The target was an ArsR family transcriptional regulator from Halobacteriales.

Target sequence: MDADEREVSPEQAFSLLGNDTRIGIIQALWKADEPLSFSDLHDRVEIRDSGQFNYHLNKLVGLFVRQVDGKYELTFAGSQVIGAILSGTYTQRAETERFELDANCPDCGTELTATYEEERVTIRCETCDEDRSTFGLPPGAFEGRDESELQRTFERWLLNVFSLMADGVCLRCSGKTIGSLITESEYFYSNQEVGIEFVCERCGDRASGNLGTYLLRHPAVVAFHYDHGIDLTKATVWELEWLSGDNERLVSEAPLVAECVVTLDGDELTLTVDEELAVHVED

Starting minibinder sequence: MKKSEYRLLFALMFSIFQRAAENGNKEELEEFEEFLKKLVEKEGDKESKKLLKMFEYYASIFGFRRR

This is the structural model for those sequences.
């Protein structure tokens, strides 16, 4: 396959994925996690006719599958497809679920209902005959997790997104990010004096947060919590009273220096962050 | 609010935050916040008040765009 000039339109690529046998081939290669011969791959896919199997396999070769030394394996594109399938991004759910909420319609006072259908939650007042809200909800976001697991997973995800950007890697495109202290933003909550922003040089994507979010992984902060019996790798952010932003202030404008005071059981740890985002533990 | 309903609304919150971070689009965050505020305005149940408070907390400490 000549890769220099190869372009496939989005419509052509998605057309190749519009077949259960071809999806099955991609899944089988992913699950095997090693190159497979024609016969080994055929044995793992639910299609008896080797001619039909070969037809579908050949449709994938050159984009989602490659052949090396007589065996087949996923390309990077093929691996991306299976990731999307496993996340539930493209998978349809046949089941409709309906929930009665103990929440009341603000207009008429009757109970609201929520219906989960086609990866969307619609919140509706049956009395007003109105859809009040609709939101996307991929099934991977809630299947297999109970309430406490959802909260822990969500908080870990939030911290990891911020940390990735703070480590110089854009979540969206893997480009380099640049960090800075910010003192004004339309996005500050009402009592916020200072924040930290990371902006991707390549795609312009950004993440921002308060000083506390940036400082959670700092060794002094980790050790301070450890000495008080708190393992930050397992703690829920919701339970950390100091991480509200009320304990953060700008202490110098030229040069910019910001301060965060971490408080546990009456003990305090004070840190400053300068314009280059260097962190200093204060006496 | 029943445990299953709380779980559903929390999963929605999580999904909405993920999309806001990945796409930079805050429209869903603003819409979901408005929905939670409407549920609470007339002294809603304890769980709806908790969800709104949690939404506001997470949005504020992770610097998601203005509410």
């Amino acid at each position: 396959m000549d890769a220099d000039e190869r372009e496939v339109s989005p419509e052509q690529a998605f057309s190749l994925l519009g077949n259960d046998t071809r999806i099955g081939i991609i899944q089988a290669l992913w699950k095997a996690d090693e190159p497979l011969s024609f016969s080994d791959l055929h044995d793992r896919v639910e299609i008896r006719d080797s001619g039909q199997f070969n037809y579908h396999l050949n449709k994938l070769v050159g984009l989602f599958v490659r052949q090396v030394d007589g065996k087949y394996e996923l390309t990077f594109a093929g691996s991306q497809v299976i990731g999307a399938i496993l996340s539930g991004t493209y998978t349809q759910r046949a089941e409709t679920e309906r929930f009665e909420l103990d929440a009341n319609c603000p207009d008429c006072g009757t109970e609201l209902t929520a219906t989960y259908e086609e990866e969307r939650v619609t919140i509706r007042c049956e009395t007003c005959d109105e859809d009040r809200s609709t939101f996307g909800l991929p099934p991977g976001a809630f299947e297999g997790r109970d309430e406490s697991e959802l909260q822990r997973t969500f908080e870990r995800w939030l911290l990891n997104v911020f940390s990735l950007m703070a480590d110089g890697v854009c979540l969206r495109c893997s480009g380099k990010t640049i960090g800075s202290l910010i003192t004004e933003s339309e996005y500050f909550y009402s009592n916020q004096e200072v924040g930290i922003e990371f902006v991707c040089e390549r795609c312009g994507d950004r993440a921002s947060g308060n000083l506390g979010t940036y400082l959670l992984r700092h060794p002094a902060v980790v050790a301070f919590h450890y000495d008080h019996g708190i393992d930050l790798t397992k703690a829920t952010v919701w339970e950390l009273e100091w991480l509200s932003g009320d304990n953060e202030r700008l202490v110098s404008e030229a040069p910019l220096v910001a301060e965060c005071v971490v408080t546990l059981d009456g003990d305090e740890l004070t840190l400053t962050v300068d314009e280059e985002l260097a962190v200093h533990v204060e006496d | 609010m029943k445990k299953s309903e709380y779980r559903l609304l929390f999963a929605l919150m999580f999904s909405i935050f993920q999309r806001a971070a990945e796409n930079g689009n805050k429209e869903e965050l603003e819409e979901f916040e408005e929905f939670l505020k409407k549920l609470v305005e007339k002294e809603g149940d304890k769980e709806s008040k908790k969800l709104l408070k949690m939404f506001e907390y997470y949005a504020s400490i992770f610097g998601f765009r203005r509410r």

Nothing here was measured experimentally; all structures and effects on binding were computational predictions.

## Candidate 1: L12F/R66E

In the binder, Leu12 of helix 1 rested against the target's Val121 and Phe135, while loop residue Arg66 touched the target's Tyr187 and hydrogen-bonded to its Glu186 backbone. Engineered into the starting design, L12F/R66E was predicted to loosen binding. The complex could not be modelled reliably, so the starting design remained the template, the best design so far. Crowding at position 12 or charge reversal near Glu186 could have been responsible.

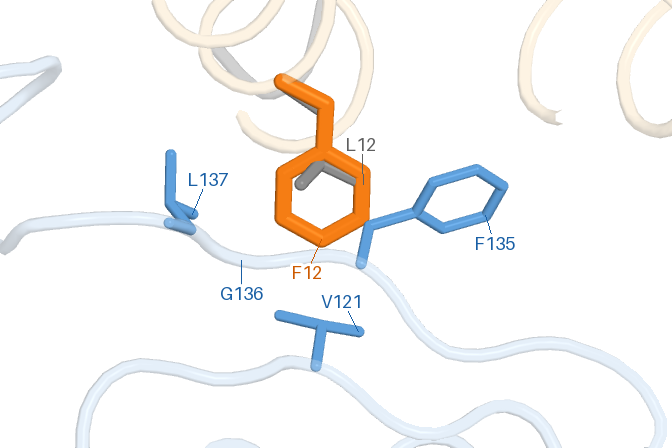
L12F near target Val121, Phe135 and Leu137, with the old side chain gray, the new one orange and target residues blue. These views use one predicted model apiece and draw its polar contacts as dashes; the description keeps to bonds found in a majority of the models.

## Candidate 2: E22N/I61L

The binder's Glu22, in helix 1, hydrogen-bonded through its backbone to target Arg172, and its Ile61, in helix 3, grazed target Gly209, Asn210 and Thr213. The E22N/I61L variant was predicted to bind about as well and was not adopted. Asn22 found no lasting partner and Leu61 remained peripheral, suggesting that neither original side chain was essential at this stage.

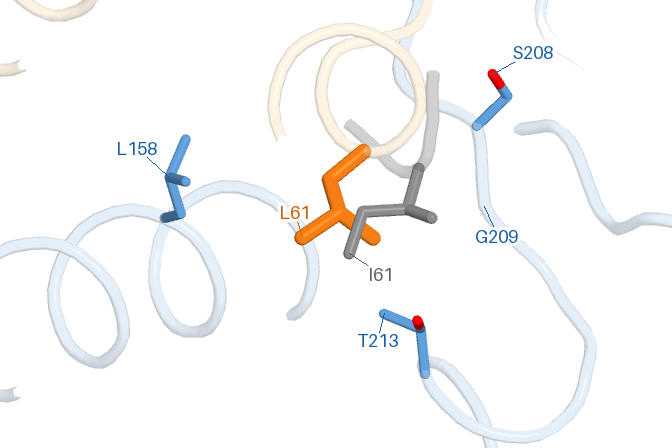
I61L near target Leu158, Ser208, Gly209 and Thr213, with the old binder laid onto the new pose.

## Candidate 3: M54R

Met54, in the binder's helix 3, lay against target Gln151 and Trp238. When M54R was made, predicted binding stayed put, as did the template. Arg54 kept both contacts and added a hydrogen bond to Gln151. Its long aliphatic stem probably stood in for methionine, while the new bond may only have repaid the cost of displacing water.

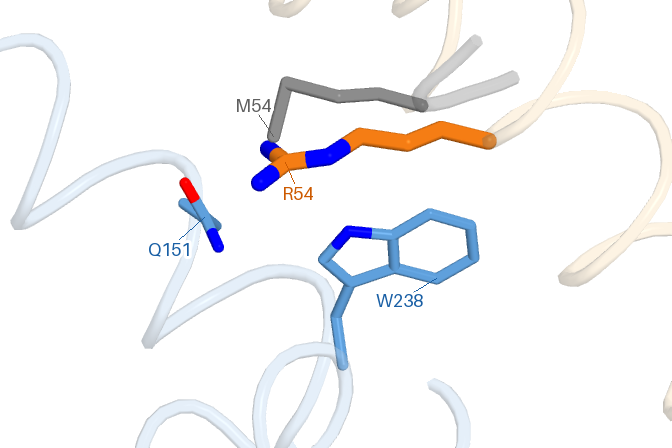
M54R beside target Gln151 and Trp238.

## Candidate 4: L12Y/G24W

The binder's Leu12 contacted target Val121 and Phe135, and Gly24, in a binder loop, brushed target Arg172. With L12Y/G24W, predicted affinity fell sharply, and the pair was discarded. No dependable binding pose emerged. Tyrosine may have overfilled the leucine site, or tryptophan may have strained a turn that needed glycine's flexibility; the two effects could not be separated.

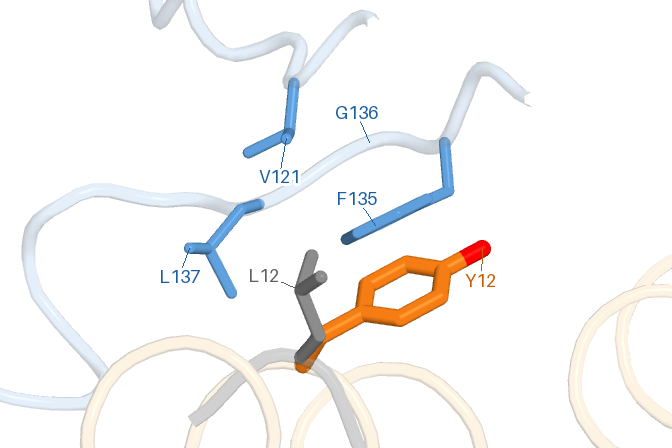
L12Y near target Val121, Phe135 and Leu137.

## Candidate 5: Y57F

Tyr57, in the binder's helix 3, leaned on target Trp238. For the modelled complex, Y57F was an affinity-enhancing change, and this candidate became the template. Phe57 retained Trp238 and also reached the target's Val237 and Ser244. Removing the hydroxyl probably let the ring settle into a largely hydrophobic patch without having to accommodate a polar group.

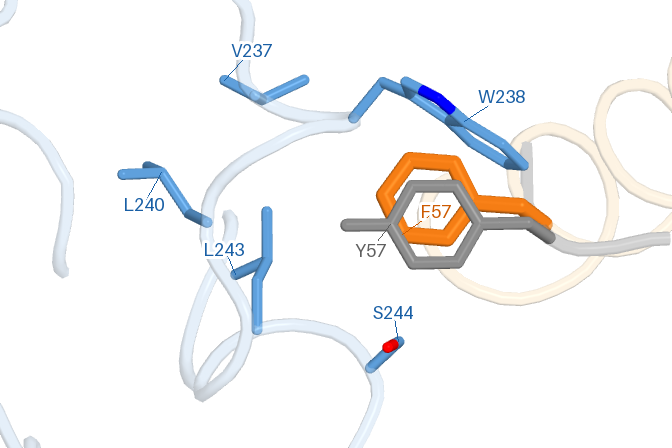
Y57F near target Val237, Trp238, Leu243 and Ser244.

## Candidate 6: F14I

The binder's Phe14, in helix 1, met the target's aromatic Phe154 and Trp157. F14I appeared detrimental to predicted binding and was dropped. Ile14 touched target Leu150 and Phe154 but not Trp157, and a distant backbone hydrogen bond between binder Ile61 and target Asn210 disappeared. Isoleucine branches close to the backbone and may have fitted awkwardly against the target helix.

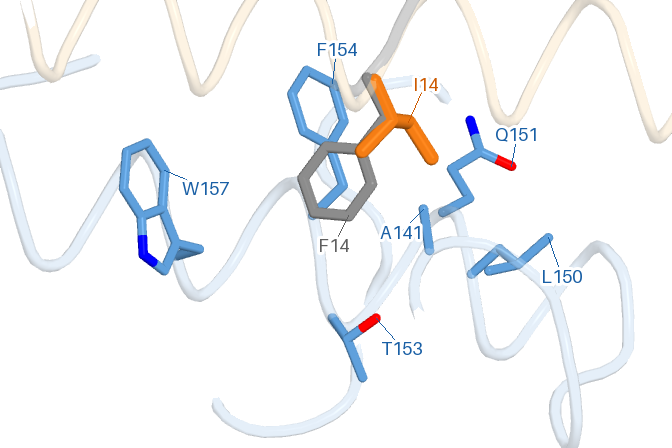
F14I near target Leu150, Phe154 and Trp157.

## Candidate 7: F14A

The same binder Phe14, lying against target Phe154 and Trp157, was next cut back to a methyl group. Engineered into the template, F14A was predicted to tighten binding, and it was carried forward. Ala14 touched only Phe154, so direct contact with Trp157 was evidently dispensable here. Small and helix-favoring, alanine may have allowed a closer fit than either phenylalanine or isoleucine.

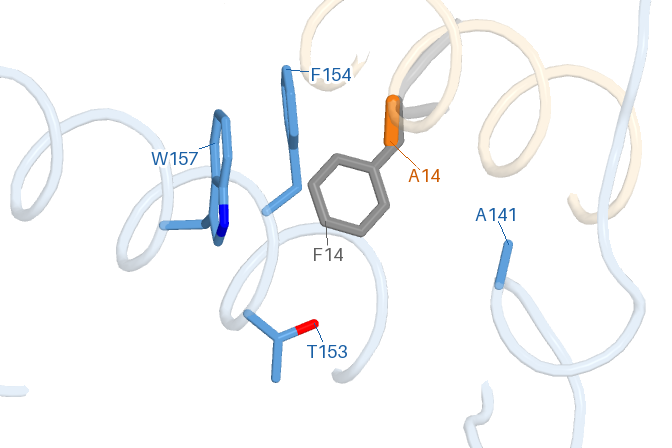
F14A near target Phe154 and Trp157.

## Candidate 8: R7Q

Arg7, in the binder's helix 1, hydrogen-bonded to the backbone of target Phe142 and Arg145 and lay along Phe142 and Leu150. The R7Q variant was predicted to bind worse and was set aside. Gln7 lost these interactions and only skimmed target Glu147. Glutamine can donate hydrogen bonds, but it probably lacked the reach to engage the backbone carbonyls of this target loop.

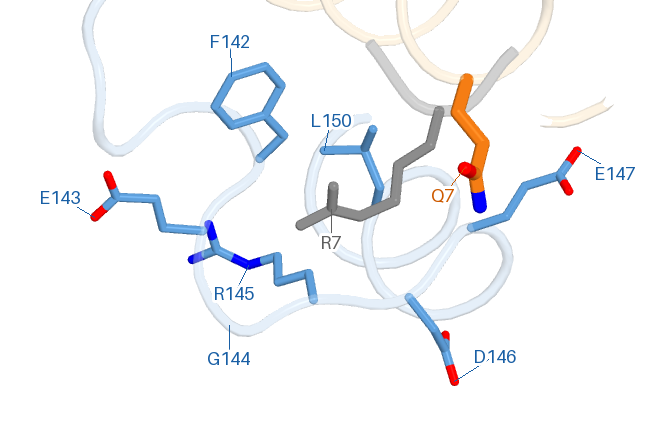
R7Q near target Phe142, Arg145, Glu147 and Leu150.

## Candidate 9: F62L/R67E

In the binder's C-terminal tail, Phe62 contacted target Leu158, Leu159 and Thr213, and Arg67 contacted target Glu186. When F62L/R67E was made, computed affinity went up, and both substitutions entered the template. Leu62 nestled against the target's Leu158, Val161 and Phe162, while Glu67 made only glancing contact with its Arg206. Leucine may have suited that hydrophobic surface better, or the charge reversal may have helped, but neither was tested alone.

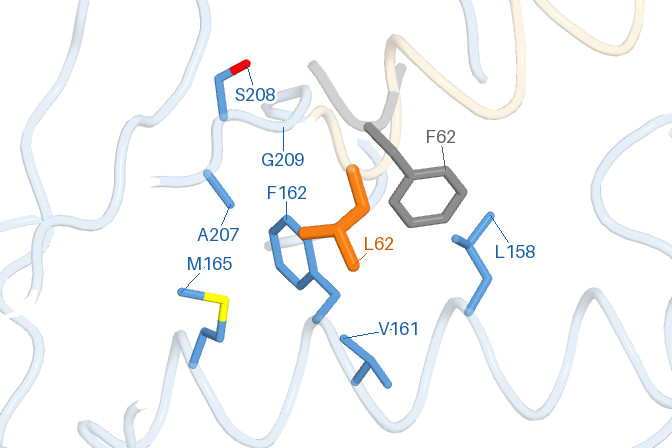
F62L near target Leu158, Val161 and Phe162.

## Candidate 10: F57Y

The binder's Phe57 now sat among target Tyr189, Val237, Trp238 and Leu243. With the reversion F57Y, predicted affinity fell steeply, so phenylalanine stayed. Tyr57 gained a hydrogen bond to target Thr213 but lost Trp238 and Leu243. The hydroxyl seemed to draw the ring away from hydrophobic partners that were worth more than the new bond.

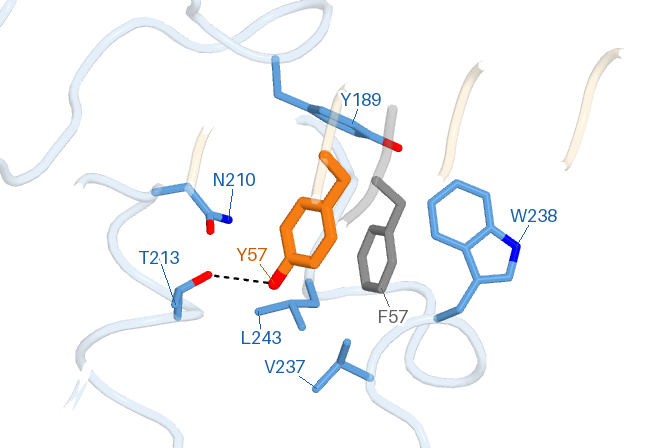
F57Y near target Tyr189, Thr213, Val237, Trp238 and Leu243.

## Candidate 11: A11I

Ala11, in the binder's helix 1, touched target Phe142. For the modelled complex, A11I was an affinity-reducing change, and it was not kept. Ile11 additionally reached target Leu137 and Leu150, but binder Arg7 no longer lay against Phe142, and binder Leu8 lost Leu137. The larger side chain probably gained its contacts by displacing well-placed neighbors.

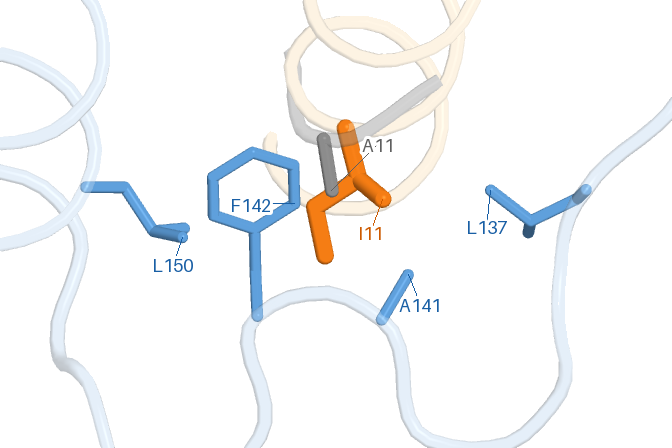
A11I near target Leu137, Phe142 and Leu150.

## Candidate 12: L12F

The binder's Leu12, still against target Val121 and Phe135, was this time changed alone. L12F appeared strongly detrimental to predicted binding, and leucine was retained. Phe12 left both partners for target Leu137, and binder Glu31 lost its hold on target Ser133 and Phe135. The site on these target strands seemed too tight for a ring, consistent with both earlier candidates that placed one there.

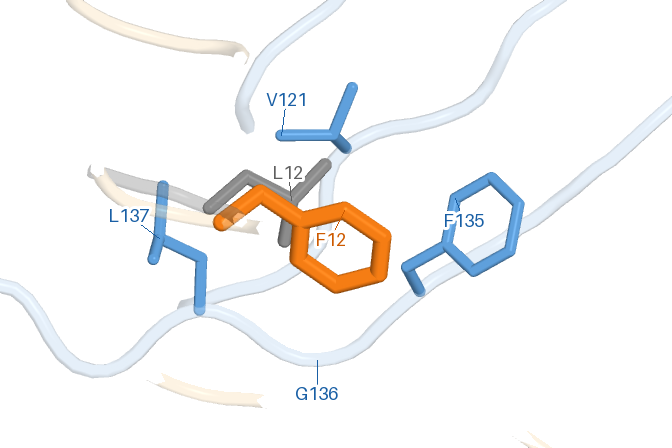
L12F near target Val121, Phe135 and Leu137.

## Candidate 13: Y58F

Tyr58, in the binder's helix 3, lay against target Phe154, Glu155 and Leu158 and hydrogen-bonded to Glu155. Engineered into the template, Y58F was predicted to loosen binding greatly, and it was rejected. Phe58 kept the same neighbors but could not form the hydrogen bond. Unlike at position 57, the hydroxyl here apparently satisfied a polar partner without compromising the placement of the ring.

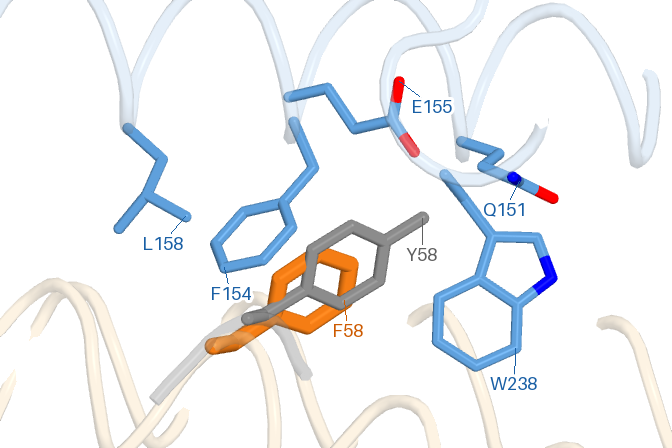
Y58F near target Phe154, Glu155 and Leu158.

## Candidate 14: R7V

The binder's Arg7 still bonded to the backbone of target Phe142 and Arg145, its side chain flanked by Phe142 and Leu150. The R7V variant was predicted to bind far worse, leaving the template unchanged. Val7 touched only target Glu147. Valine has neither arginine's length nor its hydrogen-bond donors, which may explain a larger loss than glutamine had caused in an earlier template.

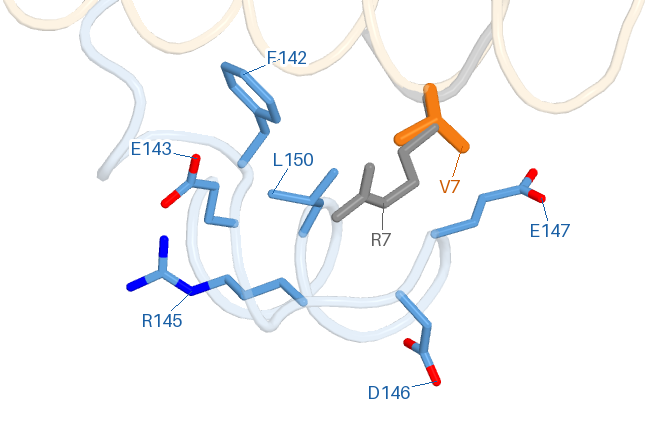
R7V near target Phe142, Arg145, Glu147 and Leu150.

## Candidate 15: F57L

The ring of binder Phe57 spanned target Tyr189, Val237, Trp238 and Leu243. When F57L was made, computed affinity went down markedly, and the substitution was abandoned. Leu57 held on to Val237 alone. Hydrophobicity by itself was apparently insufficient, since bridging this patch seemed to require a broad, flat ring.

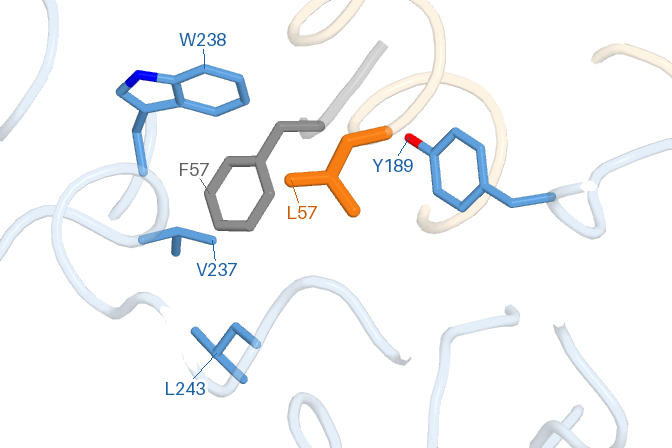
F57L near target Tyr189, Val237, Trp238 and Leu243.

## Candidate 16: F35L

Phe35, in the binder's helix 2, covered target Leu101 and Ile123. With F35L, predicted affinity fell, and the template was kept. Leu35 maintained contact with Ile123 but not Leu101, and the hydrogen bond from binder Glu31 to target Ser133 was lost. Leucine was probably too small to cover both hydrophobic residues.

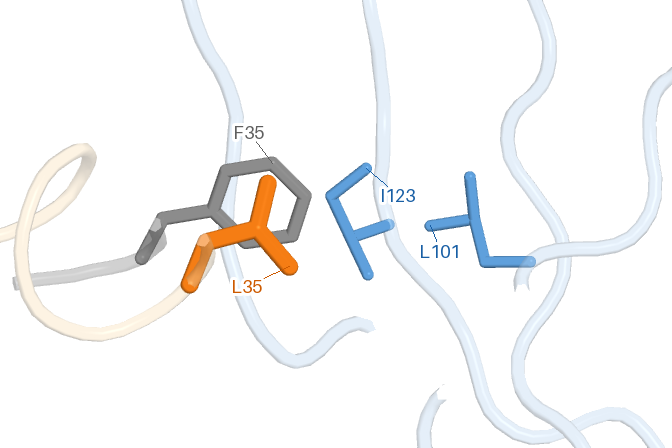
F35L beside target Leu101 and Ile123.

## What the predictions favored

The best design was candidate 9, which carried F14A/Y57F/F62L/R67E and was predicted to bind far better than the starting design, with a confidently modelled interface.

Final sequence: MKKSEYRLLFALMASIFQRAAENGNKEELEEFEEFLKKLVEKEGDKESKKLLKMFEFYASILGFRRE

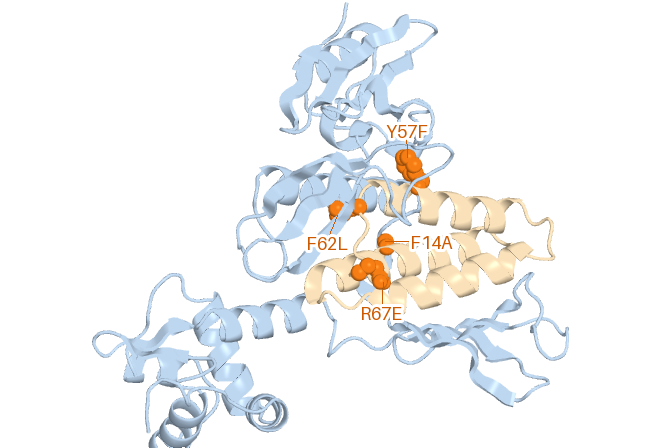
The final complex, with the target pale blue, the binder pale orange and side chains that differ from the start as orange spheres.

Along the binder's helix 1, the predictions favored arginine at position 7 to reach the target backbone at Phe142 and Arg145, and leucine at 12 against target Val121 and Phe135. Alanine was preferred at 11 and 14, facing target Phe142 and Phe154 respectively. In helix 2, phenylalanine at 35 covered target Leu101 and Ile123.

In helix 3, the predictions favored phenylalanine at 57 for the target patch around Trp238, and tyrosine at 58 to bond with target Glu155. Leucine at 62, against target Leu158, Val161 and Phe162, was favored together with glutamate at 67. Position 54 tolerated arginine, and positions 22 and 61 tolerated a paired change.

The substitutions to avoid, by these predictions, were a shorter side chain at 7, isoleucine at 11 or 14, a ring at 12, leucine at 35 or 57, a hydroxyl added at 57 and a hydroxyl removed at 58.